# A helical minibinder against a Clostridium tyrobutyricum DUF6762 protein

The surface this binder covers is mostly β-strand and loop, a mix of hydrophobic side chains, basic residues and accessible backbone. It belongs to a DUF6762 family protein from Clostridium tyrobutyricum, and the sequence used may be just one domain of it. The minibinder has 71 residues. Nothing here has been measured: all structures and effects on binding are computed.

Target: MDFSTLVLIEKDRDTGLIKNRLGSYNAVDGAQYIRKMYYDGNCVNVYFNTNKDVEDWQYYAIFDMFEKYKFNENNFEIEEVEDEYNPTWIVKFDYNNDHNLMENRLNTLCNLINTCINKVFNDIEDKRQEYED

Starting binder: SMTEKEIVEQLMQNELRDGVRAVRAGKLTPEEVKSKGEIFFRKLHNLVDDPDLKKKISDFHAAFNKIIAAQ

Here is the predicted structure of the unmutated complex.
Amino acid sequence: MDFSTLVLIEKDRDTGLIKNRLGSYNAVDGAQYIRKMYYDGNCVNVYFNTNKDVEDWQYYAIFDMFEKYKFNENNFEIEEVEDEYNPTWIVKFDYNNDHNLMENRLNTLCNLINTCINKVFNDIEDKRQEYED
Amino acid sequence: SMTEKEIVEQLMQNELRDGVRAVRAGKLTPEEVKSKGEIFFRKLHNLVDDPDLKKKISDFHAAFNKIIAAQ
Repeated sequence: MDFSTLVLIEKDRDTGLIKNRLGSYNAVDGAQYIRKMYYDGNCVNVYFNTNKDVEDWQYYAIFDMFEKYKFNENNFEIEEVEDEYNPTWIVKFDYNNDHNLMENRLNTLCNLINTCINKVFNDIEDKRQEYED
Repeated sequence: SMTEKEIVEQLMQNELRDGVRAVRAGKLTPEEVKSKGEIFFRKLHNLVDDPDLKKKISDFHAAFNKIIAAQ
């Protein structure tokens, strides 16, 4: 594929400004959840969210039940991002300048995001009463 | 060395050129290129803090969609 939608940008840690373009990778299912992605000089940072608005009770249920451990099992550091309108997470992992290795990591990440987002919406379906109180 | 604005402009021009080439070569439909562009421009917009540069990205994205649709 000659056209790619996941471009990895380096941001300067001191200024916060865009400094470099590091690579371009094929978009796969799950990339639609990614809000921004950049290398900070130390690691790759990927922010993703639910890609749709949720009710207040869902917001808390999603953070409680989202299976973050699956990311850790694949050597992705993951944390919740506070104060976003929709439930949002940041993922951190090492940059690799080997194009194929980096693309495989991003594909693994996108697949995890897609699976875990779909699963958490399923898992919360009967939890409304627990989170409205 | 290149400024943030120059890098952003180059990235957007490259994305347009690559999208046009993909449509003309029959490798992607205009709809596929626009969908991939939505992801690209959203992420780029979110990486930039400067509101004037954010507006430039939004304006370029709109032009991108028009140019791709015209192929």

Binder helix 1 runs past target L17, I18, K19, I9 and R21 and on toward F3, in the target's N-terminal loop. Helix 2 crosses from F3 over V7 to the stretch from A31 to Y38. Mutations are always in the binder, and each mutant is compared with the parent, the best design up to that point.

## L47Y

L47Y is predicted to diminish binding severely. In the parent, L47 on helix 2 nestles against target I9, K36 and Y38, with a backbone hydrogen bond to target K11. The mutant cannot be placed reliably, so its contacts are unknown, but tyrosine's large, rigid ring may not fit the space leucine fills.

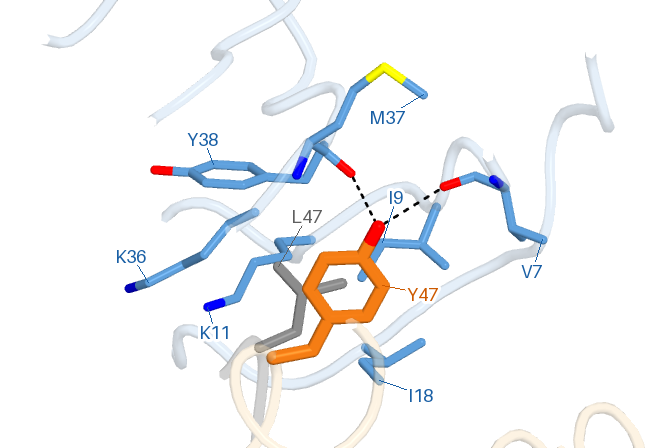
L47Y near target I9, K11, K36 and Y38, with the old side chain gray, the new one orange and target residues blue. Throughout, dashed lines are the polar contacts of just the one model drawn; only those that persist from model to model count as bonds in the text.

## K27A/L28G

With K27A/L28G, predicted binding is essentially unchanged. In the binder's loop after helix 1, K27 forms a salt bridge with target D2 and L28 leans on target F3. Neither replacement keeps a lasting contact, and binder K43 also loses touch with target K36. The loop's contacts appear dispensable, and the parent stays.

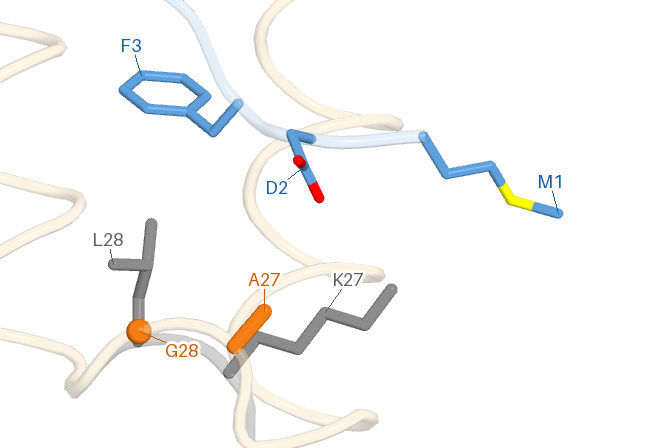
K27A/L28G beside target M1, D2 and F3.

## V48T

V48T is expected to be a weaker binder. V48, in the loop after helix 2, only grazes target I18, and the mutant's placement is uncertain. So light a contact hardly explains the result, though threonine's hydroxyl may be unwelcome where valine offers a methyl group.

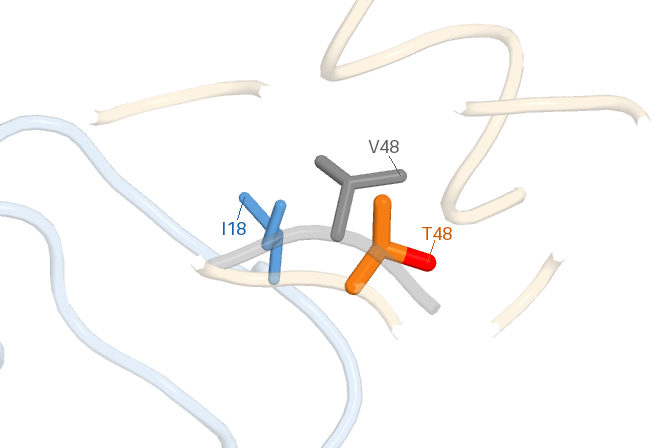
V48T next to target I18.

## K36R

K36R leaves computed binding about where it was. The lysine, on helix 2, lies along target F3 and T5. Arginine keeps the F3 contact and hydrogen-bonds to that residue's backbone, while the T5 contact and the salt bridge from binder K27 to target D2 disappear. One long, basic side chain seems able to stand in for the other, but the mutation is not kept.

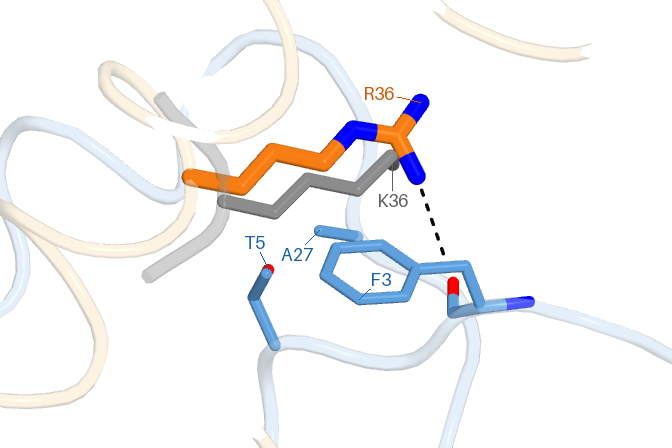
K36R with target F3, T5 and A27.

## L44H

For L44H, computed binding goes down sharply. L44 on helix 2 merely brushes target I18, and the mutant yields no trustworthy complex. The interface contacts do not account for this; perhaps leucine supports the binder's own core in a way a polar ring cannot.

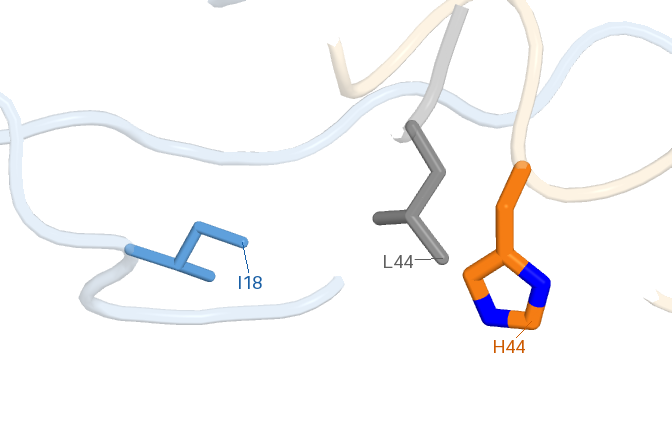
L44H near target I18.

## K27D/L28M

K27D/L28M is predicted to bind about as well as the parent. Aspartate cannot pair with target D2 as lysine does, and methionine does not settle against target F3 as leucine does. Even with a charge reversal, then, this loop looks permissive. The parent is retained.

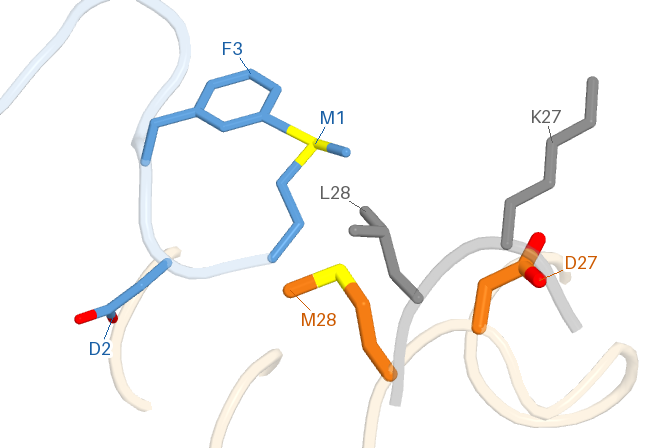
K27D/L28M alongside target M1, D2 and F3.

## E9I

E9I makes no real difference to predicted binding. Neither glutamate nor isoleucine at this helix 1 position has a persistent contact with the target, so the added hydrophobic surface presumably finds no partner. It is not carried forward.

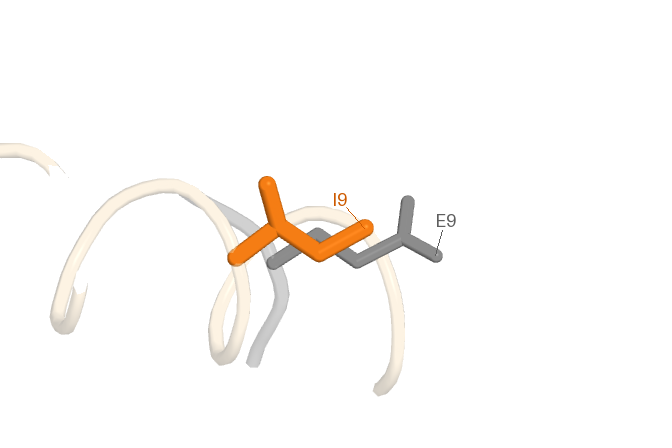
E9I, with no target residue close enough to be drawn.

## L11F/L47I

L11F/L47I is predicted to bind much worse. In the parent, L11 on helix 1 meets target I9 and R21, while L47 reaches I9 from helix 2. The mutant has no dependable binding mode. Aromatic bulk at 11 or β-branching at 47 could spoil the fit around target I9, but the two cannot be separated.

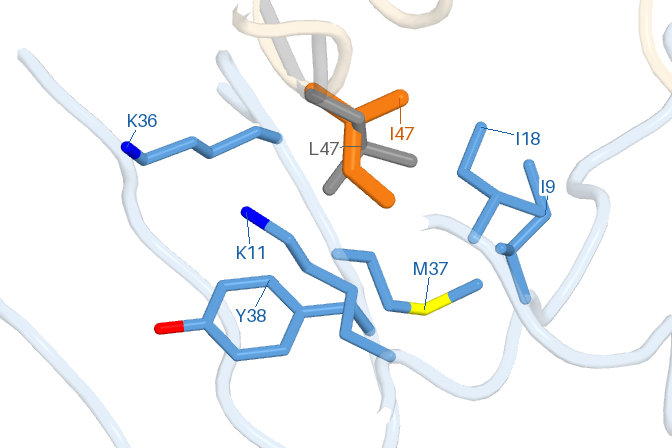
The L47I mutation of this pair, with target I9, K11, K36 and Y38.

## L47G

Predicted binding is greatly reduced by L47G. Glycine has no side chain to lay against target I9, K36 and Y38, and it tends to loosen helices; the resulting complex is too uncertain to read. With both tyrosine and glycine faring badly, this site seems to need a hydrophobic group of about leucine's size.

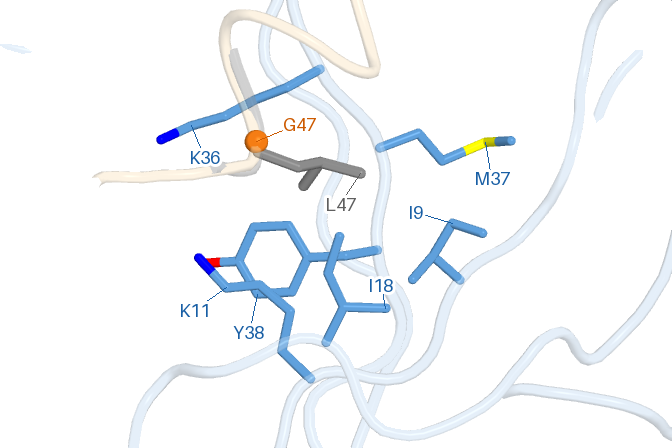
L47G laid onto the parent's pose, near target I9, K11, K36 and Y38.

## L11M/L28I

L11M/L28I is predicted to boost binding. M11 keeps leucine's contacts with target I9 and R21 and also reaches target V7. I28 only skims target M1 and F3, where leucine rested on F3, and binder K27 loses its salt bridge to target D2. Flexible methionine adapting to the strand is a plausible explanation, although neither mutation is tested alone. Both enter the new parent.

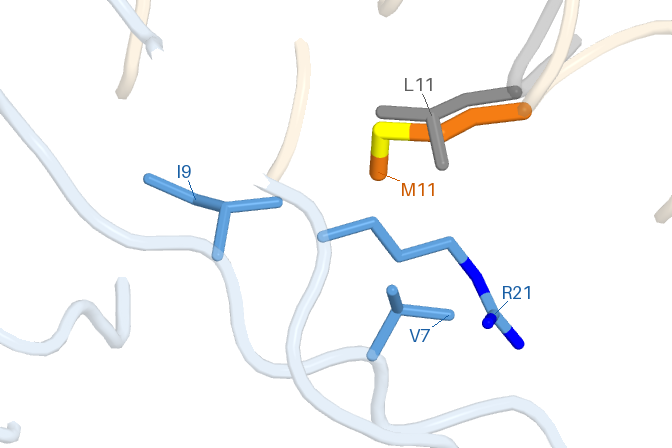
The L11M mutation of this pair, with target V7, I9 and R21.

## K43N

K43N is expected to be a much stronger binder. In the parent, the lysine on helix 2 lies against target L6, I34, R35 and K36. Asparagine retains the contact with target K36 and hydrogen-bonds to the backbone of target V7 and M37. Nearby, binder K36 gains a backbone hydrogen bond with target T5, and binder R42 gains a bond to the backbone of target I34.

A short amide can both donate and accept hydrogen bonds, which suits unpaired backbone groups on strands. Removing a positive charge beside target R35 and K36 may help too. This mutant becomes the parent.

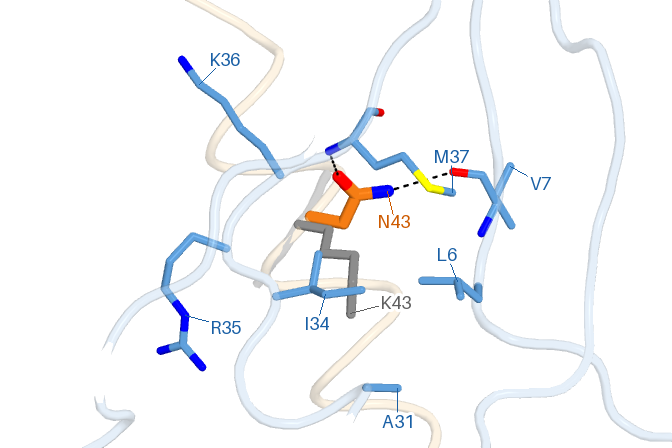
K43N among target L6, V7, I34, R35, K36 and M37.

## E15P

Predicted binding is practically unchanged with E15P. Glutamate on helix 1 touches target F3 and T5, whereas proline touches only F3. Proline usually strains a helix, so the tolerance is surprising, but it suggests that the acidic group contributes little. The parent stands.

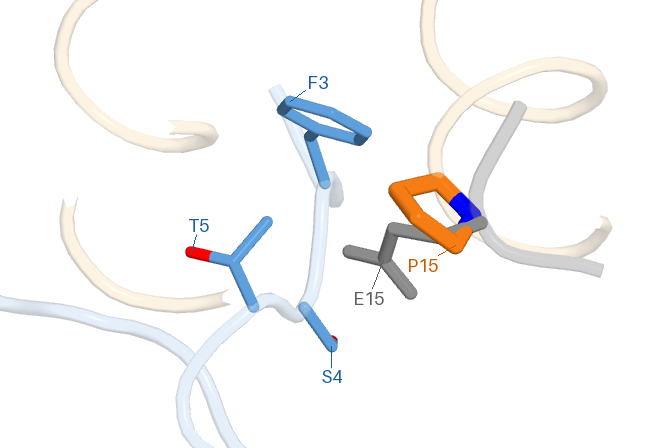
E15P beside target F3, S4 and T5.

## E4R/L47K

E4R/L47K is expected to be a far weaker binder. E4, early in helix 1, rests against target L17 and I18 and hydrogen-bonds to the I18 backbone, while L47 occupies the site at target I9, K36 and Y38. No reliable complex emerges. Both mutations add positive charge near target lysines, and although the earlier mutants make the loss of L47 a likely cause, the effect of E4R alone is unknown.

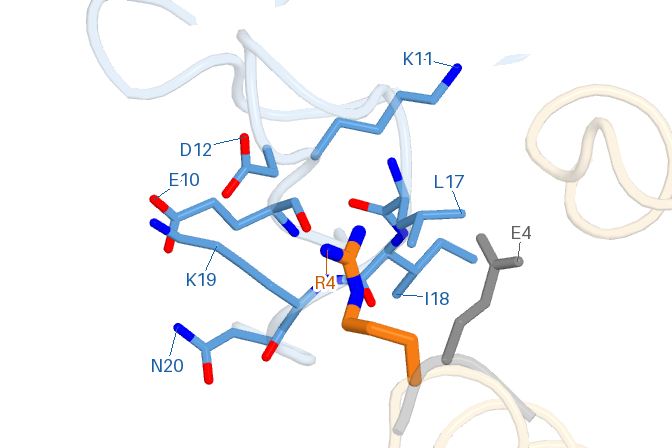
The E4R mutation of this pair, laid onto the parent's pose, near target K11, L17, I18 and K19.

## E15Q/R42H

E15Q/R42H neither raises nor lowers computed binding appreciably. Q15 trades glutamate's contacts with target F3 and T5 for a hydrogen bond to the target S4 backbone. On helix 2, R42 bonds to the backbone of target Q32 and I34 but lies against the like-charged target R35; histidine gives up those bonds and only just reaches R35. Lost bonds and relieved repulsion may roughly cancel. Neither mutation is kept.

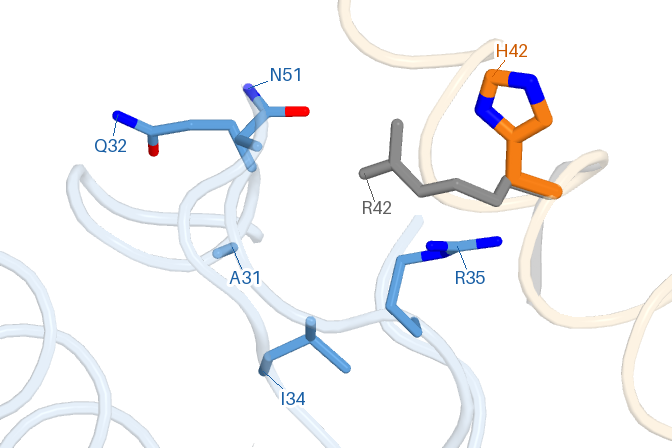
The R42H mutation of this pair, with target Q32, I34 and R35.

## V33S

Computed binding goes down steeply with V33S. V33 on helix 2 sits against target F3, and serine does not hold that contact. The losses spread: binder F64, on helix 3, leaves F3, binder F40 leaves target T5, and binder K36 loses its backbone hydrogen bond with T5. Valine probably helps form a nonpolar seat for F3 that holds this whole target loop in place.

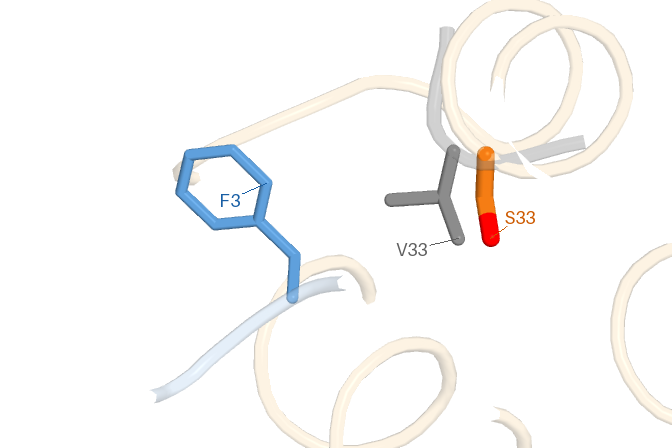
V33S next to target F3.

## K36I

K36I is predicted to bind worse. Isoleucine still touches target F3 and T5, and both it and binder I28 pick up target M1. However, the backbone hydrogen bond with T5 is gone, as are the contacts of binder F40 with T5 and binder F64 with F3. Since arginine was tolerated in an earlier parent, the position seems to prefer a long, flexible side chain with a polar tip.

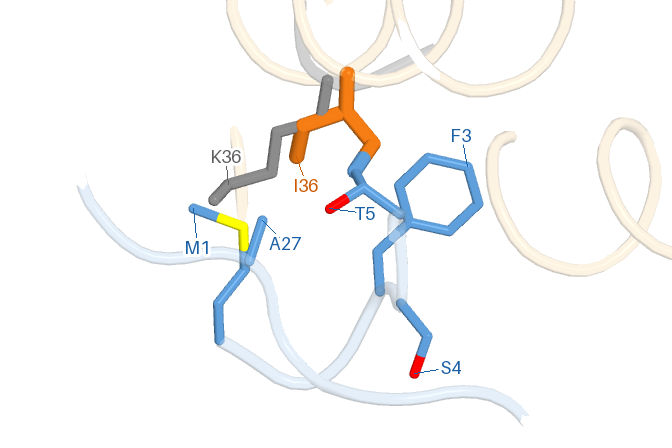
K36I with target M1, F3, S4 and T5.

## N46L

N46L has no clear effect on predicted binding. Asparagine on helix 2 hydrogen-bonds to the target R35 backbone and touches target K36. Leucine instead lies against both residues, while binder K36 loses contact with target F3. Nonpolar contact may make up for the missing bond, and the parent keeps N46.

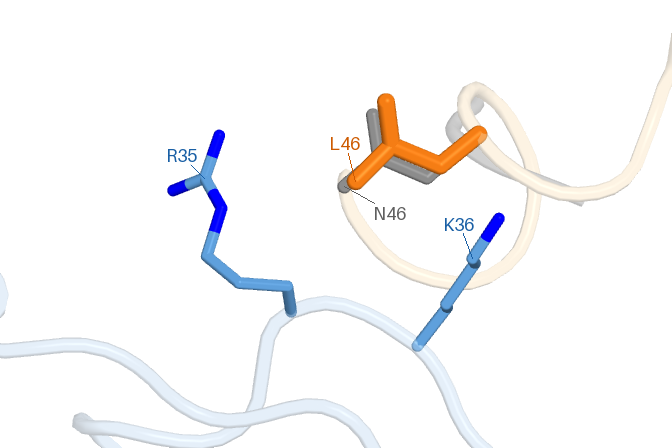
N46L against target R35 and K36.

## E15I

With E15I, predicted binding is improved. Isoleucine meets the same target residues as glutamate, F3 and T5. Elsewhere, binder K36 gains a hydrogen bond to target N26, and binder M11 loses contact with target V7. Proline gave no gain here, nor did glutamine in its double mutant, so the benefit probably comes from a sizeable hydrophobic side chain against the F3 ring and the T5 methyl. The mutation is kept.

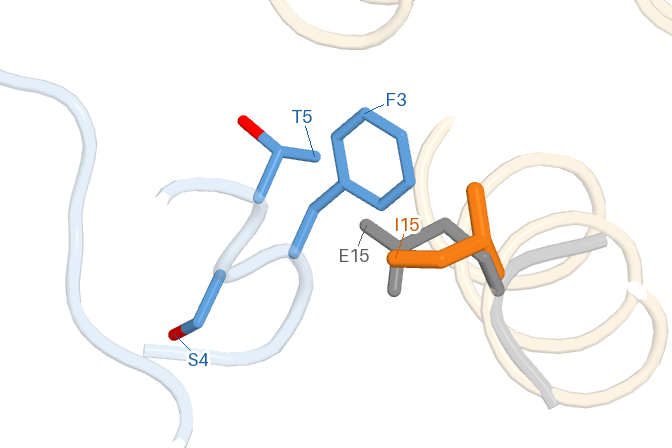
E15I beside target F3, S4 and T5.

## The final design

The best design carries L11M/E15I/L28I/K43N. It is predicted to bind much better than the starting binder, and its interface is modelled with confidence.

Final binder: SMTEKEIVEQMMQNILRDGVRAVRAGKITPEEVKSKGEIFFRNLHNLVDDPDLKKKISDFHAAFNKIIAAQ

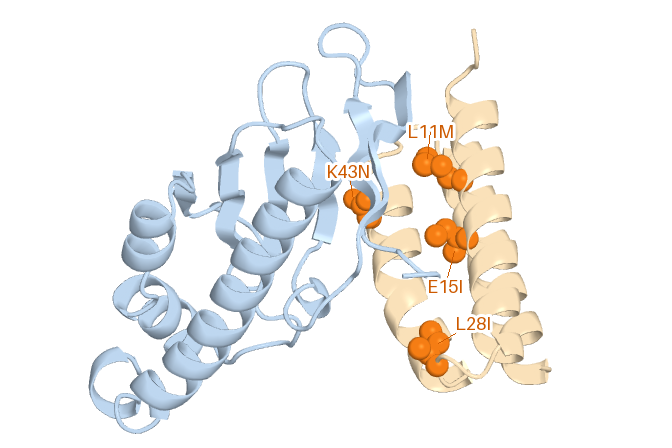
The final complex, with the target pale blue, the binder pale orange and side chains that differ from the start as orange spheres.

## What this target wants

The predictions favor a binder that grips two hydrophobic sites and hydrogen-bonds to the backbone between them. Target F3 wants nonpolar neighbors, notably binder V33 and I15, joined by I28 and F64. Target I9 is best served, among the designs tried, by leucine at binder position 47 and methionine at 11, though methionine's own contribution is not isolated. Between these sites, asparagine at 43, bonding to the backbone of target V7 and M37, gives the largest predicted gain. Binder position 36 favors lysine or arginine.

The changes to avoid are polar substitutions at binder V33, L44 and V48, isoleucine at 36, and a much larger or smaller residue at 47. Binder positions 9, 27, 28 and 46, and perhaps 42, look more forgiving, and the salt bridge to target D2 can be lost at no evident predicted cost.